# Designing a minibinder against 18S rRNA aminocarboxypropyltransferase

Target, a eukaryotic 18S rRNA aminocarboxypropyltransferase: MPLAMWDFDHCDPKRCSGKKLARLRVVNIIRTTHRFRGIVLSPNGTQAVSPADRSIVAEHGLAVVDCSWARLEDVPFKKLKTSHDRLLPYLVATNPVNYGRPWKLNCAEAFAACFYITGFPEYAEEVLGKFKWGHAFAKVNGELLRLYSGCKDSTEVVKVQNEWLDKIEQEQVQRQANGV

Starting binder, a helical miniprotein of 72 residues: NSREKMIKKLEELLEELKKSGEIDESLAKKVMKIFKSKSDEHSPEKDRVIIKFMKVLWKNEYFEMIKLVINN

The predicted pose of the binder on its target:
Amino acid sequence: MPLAMWDFDHCDPKRCSGKKLARLRVVNIIRTTHRFRGIVLSPNGTQAVSPADRSIVAEHGLAVVDCSWARLEDVPFKKLKTSHDRLLPYLVATNPVNYGRPWKLNCAEAFAACFYITGFPEYAEEVLGKFKWGHAFAKVNGELLRLYSGCKDSTEVVKVQNEWLDKIEQEQVQRQANGV
Amino acid sequence: NSREKMIKKLEELLEELKKSGEIDESLAKKVMKIFKSKSDEHSPEKDRVIIKFMKVLWKNEYFEMIKLVINN
């Protein structure tokens, strides 16, 4: 399956996991004129990635758009030729830059998350295996990734996410009530 | 600049959400403080605010703002 990335140089070169994957020939850096027919993990998505995307990933692959919120208007999203834009649901970053932060996945974690959710754990493990910190992602997110990968579609993924977030929030409320 | 434009979009959305009763003034102020801050310092308090805000955004399908929060 094709793995691709649009690279707009928004990331710190020393810490850009997408550029490392490209150097290792795991991922192809593609031009804005390239039509990508697979799943695209993009800020422009209007639905969460889900197990319903499995056949699209298997047949047409997976791509990411590497950008920052401060520079989103510099990204030519209207010029990107994509068919299946998706957002990642709640997951916890385990990369060294953003360890423990909700949603702050780097490119390698984004590829891996999508592979886990769509039922390709062997590919997720291959991507993460290129990094010394990669083993932590499945440990920290294991239960949540299992829940997401068991969903039927994007609607169920969002439901699982929201129930999980309610649980986390309730645990924090209880902790504060107990005097901590 | 594009940061100022995005902060303006956030400000407008927060006012809309306050008027609809989806968030209160306290949450709106905390969200704005996080995104106006030039510091990228992480804290559990900021994470809790982001989680609360993201729940509202997902519930109401504000996908453009969801993407802004994720990439902040």

The site combines several target loops with a helix running from V158 to Q176. The binder's helix 3 lies along that helix and reaches target L87, Y90, P102 and W103. Its helix 4 meets the loops carrying target P43, T46 and W69, while helix 1 rests against target W69, L72 and E73.

All structures and changes in binding described here are computed, not measured. Each round tests one or two swaps in the binder against the baseline, the best design so far.

## Helix 3 and its neighbours

Round 1: what does K52→I do in helix 3?

Result: It is predicted to bind worse, so K52 stays. The lysine lies against target E169, which isoleucine hardly reaches. A short, branched side chain may be a poor shape for spanning this gap.

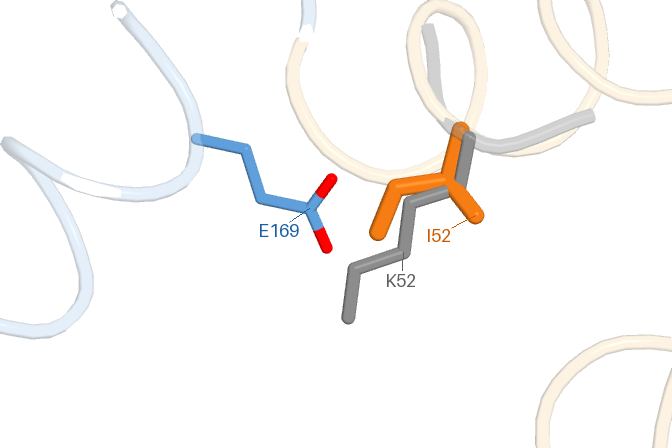
K52→I beside target E169, with the old side chain in gray, the new one in orange and the target in blue. Here and below, any dashes link polar atoms that lie close in one sampled model; some don't hold up in repeat predictions, and the text doesn't count them.

Round 2: how does D47→T + I50→M fare in the same helix?

Result: The pair ranks lower and is dropped. Threonine keeps the aspartate's contact with target P102, but methionine loses the isoleucine's contact with target W103. Binder K52 gains a salt bridge to target E169, while the binder's C-terminal end loses contacts with target W69 and L72. Neither swap can be blamed alone.

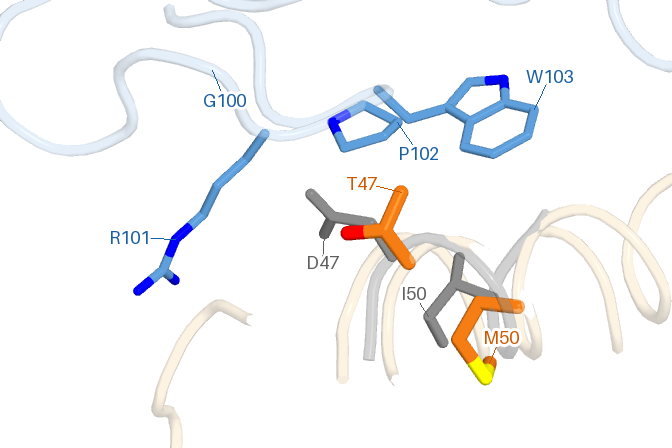
D47→T + I50→M near target G100, R101, P102 and W103.

Round 3: what follows from R3→W + V69→Q, in helices 1 and 4?

Result: The pair is predicted to be neutral, and the baseline stands. Binder position 3 moves from target W69 to A70. Where valine only grazes target K104, glutamine meets target W103 and hydrogen-bonds to the backbone of target L88. Losses elsewhere, including binder I70's contact with W103, may offset these gains.

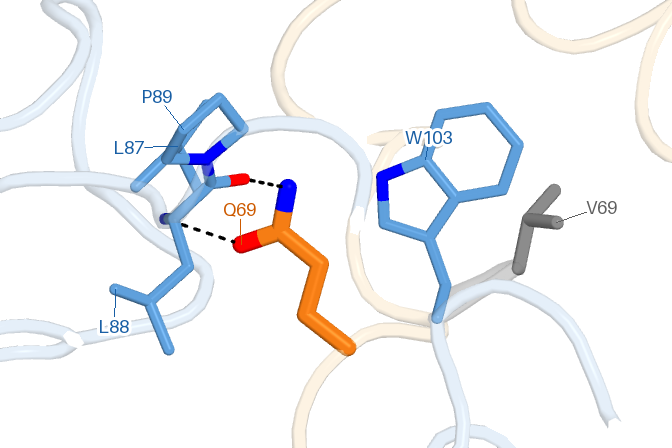
V69→Q near target L87, L88, P89 and W103, with the old binder laid onto the new pose.

Round 4: what happens with K55→Y, facing the target helix?

Result: Predicted binding is far weaker, and K55 stays. Lysine lays its hydrocarbon stem against target L165 and forms salt bridges with target D166 and E169. The variant cannot be placed reliably, so its contacts are unknown. Losing the positive charge beside an acidic patch is a plausible cause, as is the ring's bulk.

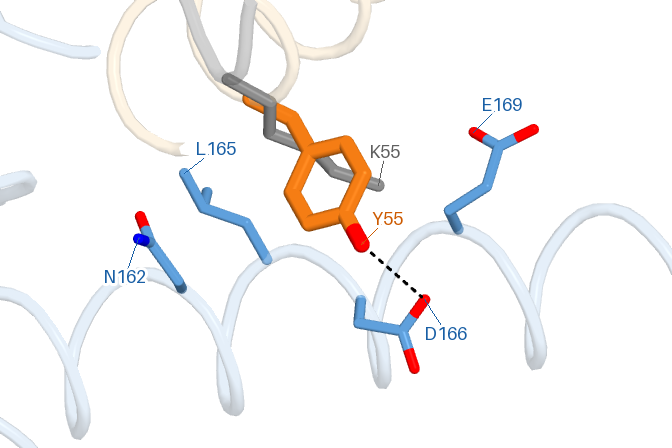
K55→Y among target N162, L165, D166 and E169.

Round 5: how does R48→H + L68→F, in helices 3 and 4, compare?

Result: It ranks about level with the baseline and is not adopted. Histidine touches target Q172, as arginine does. Phenylalanine gives up the leucine's contact with target L72, and binder M6 and F35 come away from target W69, which suggests these contacts contribute little.

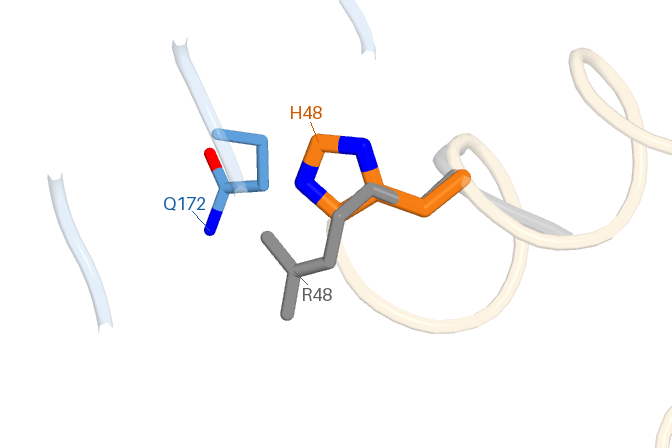
R48→H beside target Q172.

Round 6: what is the effect of W58→K, farther along helix 3?

Result: The variant is predicted to bind far worse and is discarded. Tryptophan sits against target A48, L87, V158 and Q161, a largely nonpolar patch. With lysine, no dependable binding arrangement emerges. A flexible, charged side chain probably cannot replace a ring on this surface.

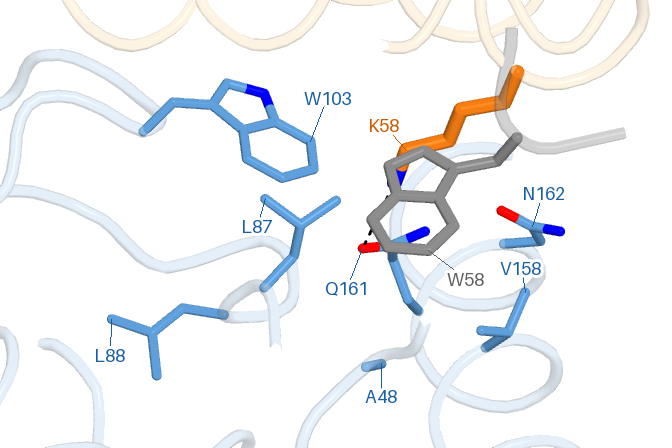
W58→K among target A48, L87, W103, V158 and Q161.

## Around helix 4 and the target loops

Round 7: what does N71→L do at the end of helix 4?

Result: It is predicted to bind better and becomes the baseline. Asparagine touches target S68 and W69, with a backbone hydrogen bond to the latter. Leucine gives up that bond and settles among target P43, C67, W69 and L72. Covering this hydrophobic cluster appears to be worth more than the polar interaction.

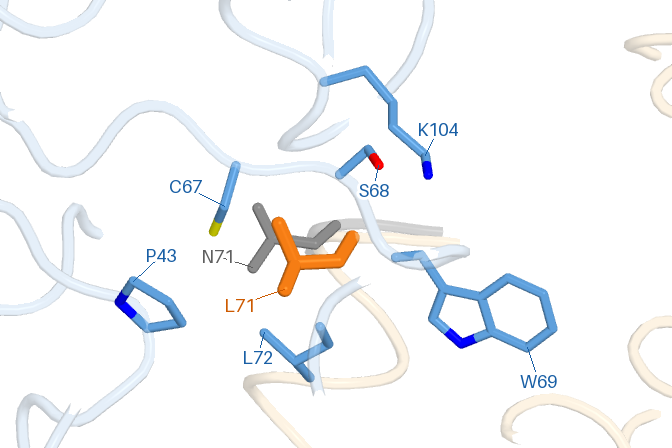
N71→L near target P43, C67, S68, W69 and L72.

Round 8: what comes of F63→W + I70→V, both in helix 4?

Result: Predicted binding is essentially unchanged, so the baseline holds. Either ring at binder position 63 rests on target T46 and L87. Valine preserves the isoleucine's contact with target W103 and its backbone hydrogen bond to target K104. Both swaps change size while keeping similar chemistry.

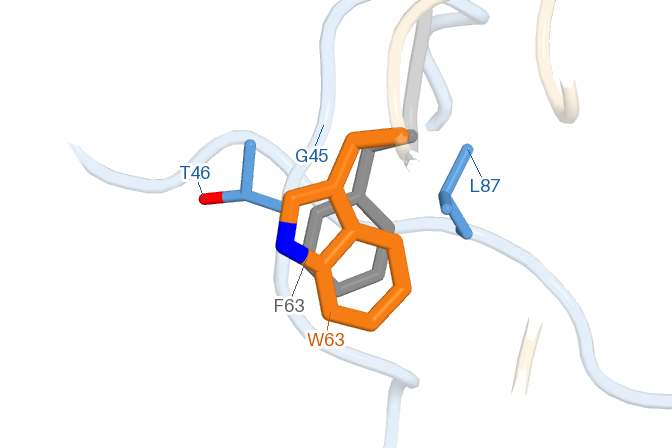
F63→W beside target G45, T46 and L87.

Round 9: how does W58→F + F63→Y, in helices 3 and 4, perform?

Result: It outperforms the baseline in silico, and both swaps carry forward. Phenylalanine keeps target V158 and Q161 but trades target A48 and L87 for W103. Tyrosine adds target Q47 to the contacts with T46 and L87. Binder K55 also gains target N162, and binder I66 gains target L87. The smaller ring at 58 may let the helices sit closer, though neither swap is tested alone.

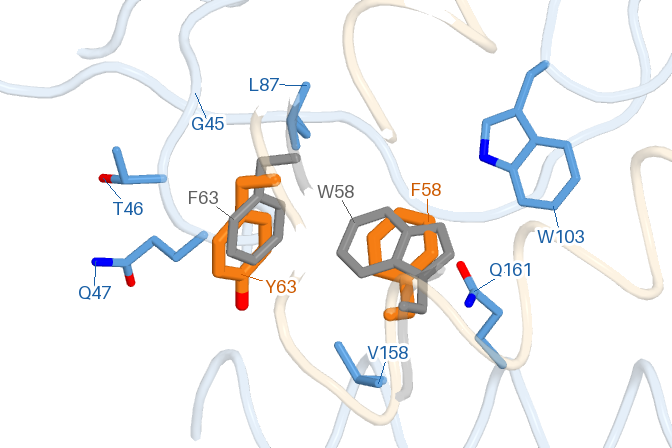
W58→F + F63→Y among target T46, Q47, L87, W103, V158 and Q161.

Round 10: what about M6→Y + D47→F, in helices 1 and 3?

Result: The pair is predicted to be deleterious and is left behind. The rings keep their predecessors' partners, target W69 and P102 respectively. Binder I51 loses P102, while binder D40 gains a salt bridge to target R101. These mixed changes do not clearly explain the decline.

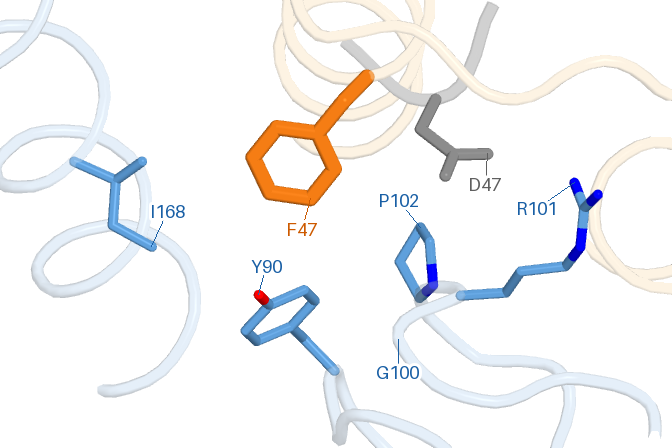
D47→F near target Y90, G100, R101, P102 and I168.

Round 11: what does V69→Y change in helix 4?

Result: It underperforms in silico, so V69 remains. Valine only brushes target K104, whereas tyrosine lies against target W103 and K104 and hydrogen-bonds to the backbone of target P102. A backbone hydrogen bond to K104 shifts from binder position 70 to 69. The contacts offer no clear cause, and a larger footprint need not improve a prediction.

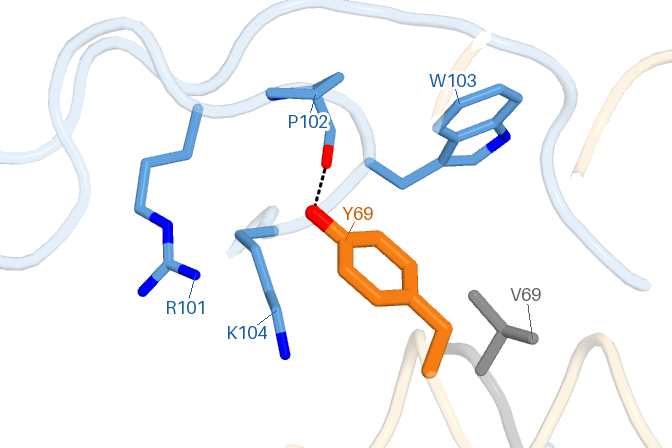
V69→Y beside target R101, P102, W103 and K104.

Round 12: how does I70→L, one position along, compare?

Result: Predicted binding is stronger, and L70 joins the baseline. Both isomers touch target W103. The backbone hydrogen bond to target K104 disappears, and binder D47 gains a salt bridge to target R101. Moving the side chain's branch point may let the binder sit more comfortably against this loop.

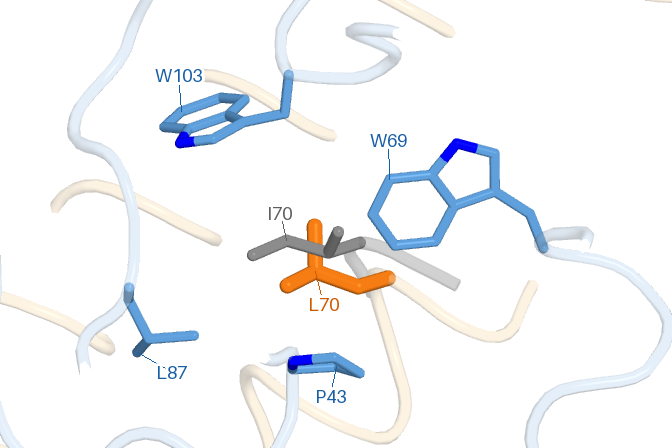
I70→L among target P43, W69, L87 and W103.

## The face of helix 3 and the chain ends

Round 13: what happens with I51→R + K52→L in helix 3?

Result: The pair is predicted to be beneficial and becomes the baseline. Arginine keeps the isoleucine's contacts with target Y90, P102 and L165, probably through its long stem. Leucine still touches target E169, whose salt bridges to binder K52 and K55 give way to one with binder R48. Binder I50 also gains target W103. Arginine may make up for the charge removed at 52, but the swaps' contributions cannot be separated.

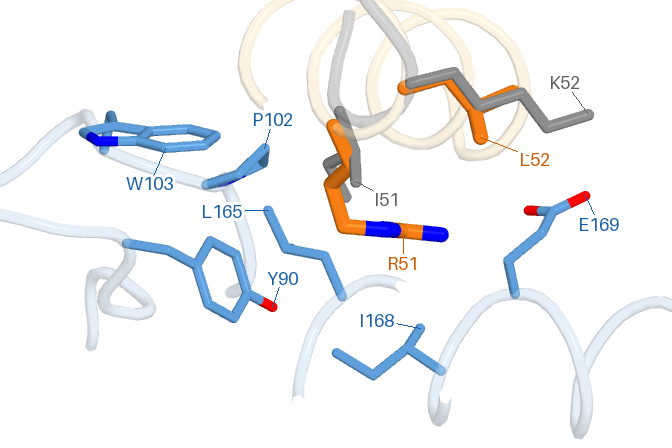
I51→R + K52→L near target Y90, P102, W103, L165 and E169.

Round 14: how does M54→W + Y63→T, in helices 3 and 4, fare?

Result: It ranks far lower and is rejected. In the baseline, methionine touches target W103 and tyrosine covers target T46 and L87. The variant's position on the target is uncertain. Crowding at 54, loss of the ring at 63, or both could be responsible.

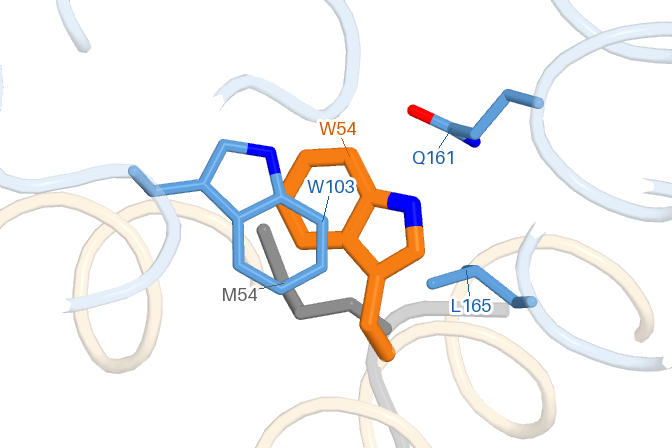
M54→W beside target W103, Q161 and L165.

Round 15: what does N1→S do at the binder's N terminus?

Result: The swap is predicted to be neutral and is not kept. Neither residue makes lasting contact with the target, consistent with a position outside the interface.

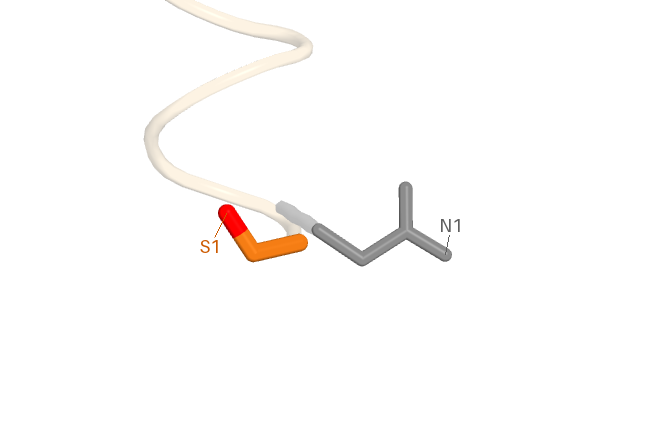
N1→S, with no target residue near enough to draw.

Round 16: what does N72→G do at the binder's C terminus?

Result: It ranks about the same, and the asparagine stays. Its backbone hydrogen bond to target K104 is absent with glycine, which finds no steady partner. That bond therefore seems dispensable.

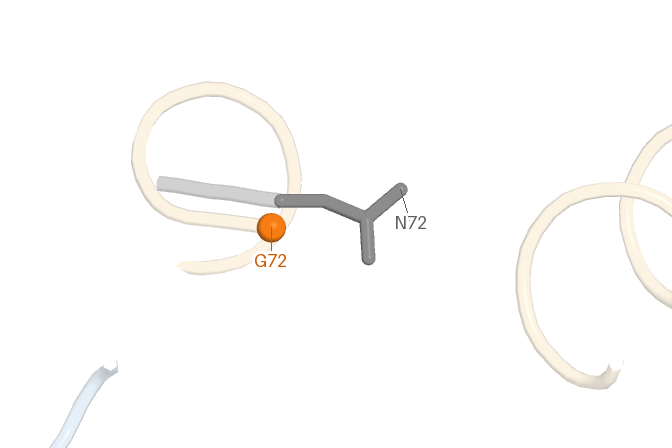
N72→G, with no target residue near enough to draw.

Round 17: what follows from D47→N + L71→M, in helices 3 and 4?

Result: Predicted binding is about equal, leaving the baseline in place. Asparagine keeps target P102 and adds a hydrogen bond to the backbone of target G100. Methionine retains target L72 but loses the leucine's contacts with target P43, C67 and F77. A gain and a loss may cancel, or both may be small.

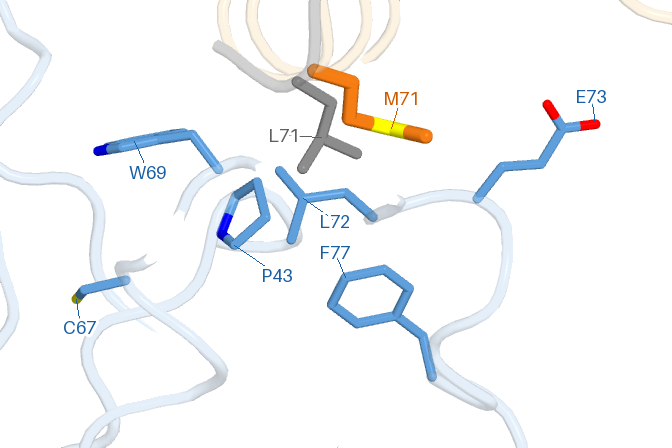
L71→M near target P43, C67, W69, L72 and F77.

Round 18: what is the effect of M54→T + F58→N in helix 3?

Result: The pair is predicted to bind far worse and is dropped. Both baseline residues touch target W103, and phenylalanine also meets target L87, V158 and Q161. The variant yields no trustworthy model of the complex. Smaller, polar side chains would probably leave this hydrophobic surface poorly covered.

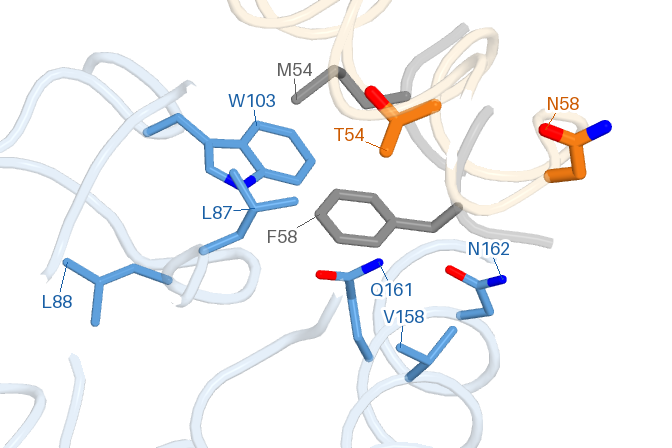
M54→T + F58→N near target L87, W103, V158 and Q161, with the variant laid onto the earlier design's pose.

## The whole interface

The best design is the baseline set in round 13. It carries I51→R + K52→L + W58→F + F63→Y + I70→L + N71→L, ranks far higher than the starting binder, and has a confidently predicted interface.

Its sequence: NSREKMIKKLEELLEELKKSGEIDESLAKKVMKIFKSKSDEHSPEKDRVIRLFMKVLFKNEYYEMIKLVLLN

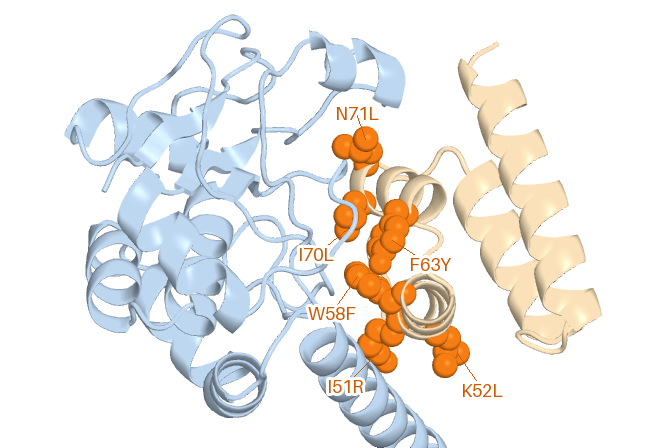
The final complex, with the target in pale blue, the binder in pale orange and side chains that differ from the start as orange spheres.

What does this target want from a binder?

The predictions favor a hydrophobic centre on helices 3 and 4. Aromatic rings at binder positions 58 and 63, best as phenylalanine with tyrosine, cover the surface around target L87 and V158. Binder M54 and L70 flank target W103, and leucine at binder position 71 suits the cluster of target P43, C67, L72 and F77.

They also favor long, positive side chains along the target's acidic helix. Binder K55 pairs with target D166 and binder R48 with target E169, although 48 tolerates histidine in a paired swap. Binder R51 and L52 are supported only as a combination.

The predictions argue against lysine at binder position 58, tyrosine at 55 or 69, and isoleucine at 52. They also strongly disfavor the pairs that replace M54 while removing a ring at 58 or 63. The swaps at the binder's first and last residues make little predicted difference.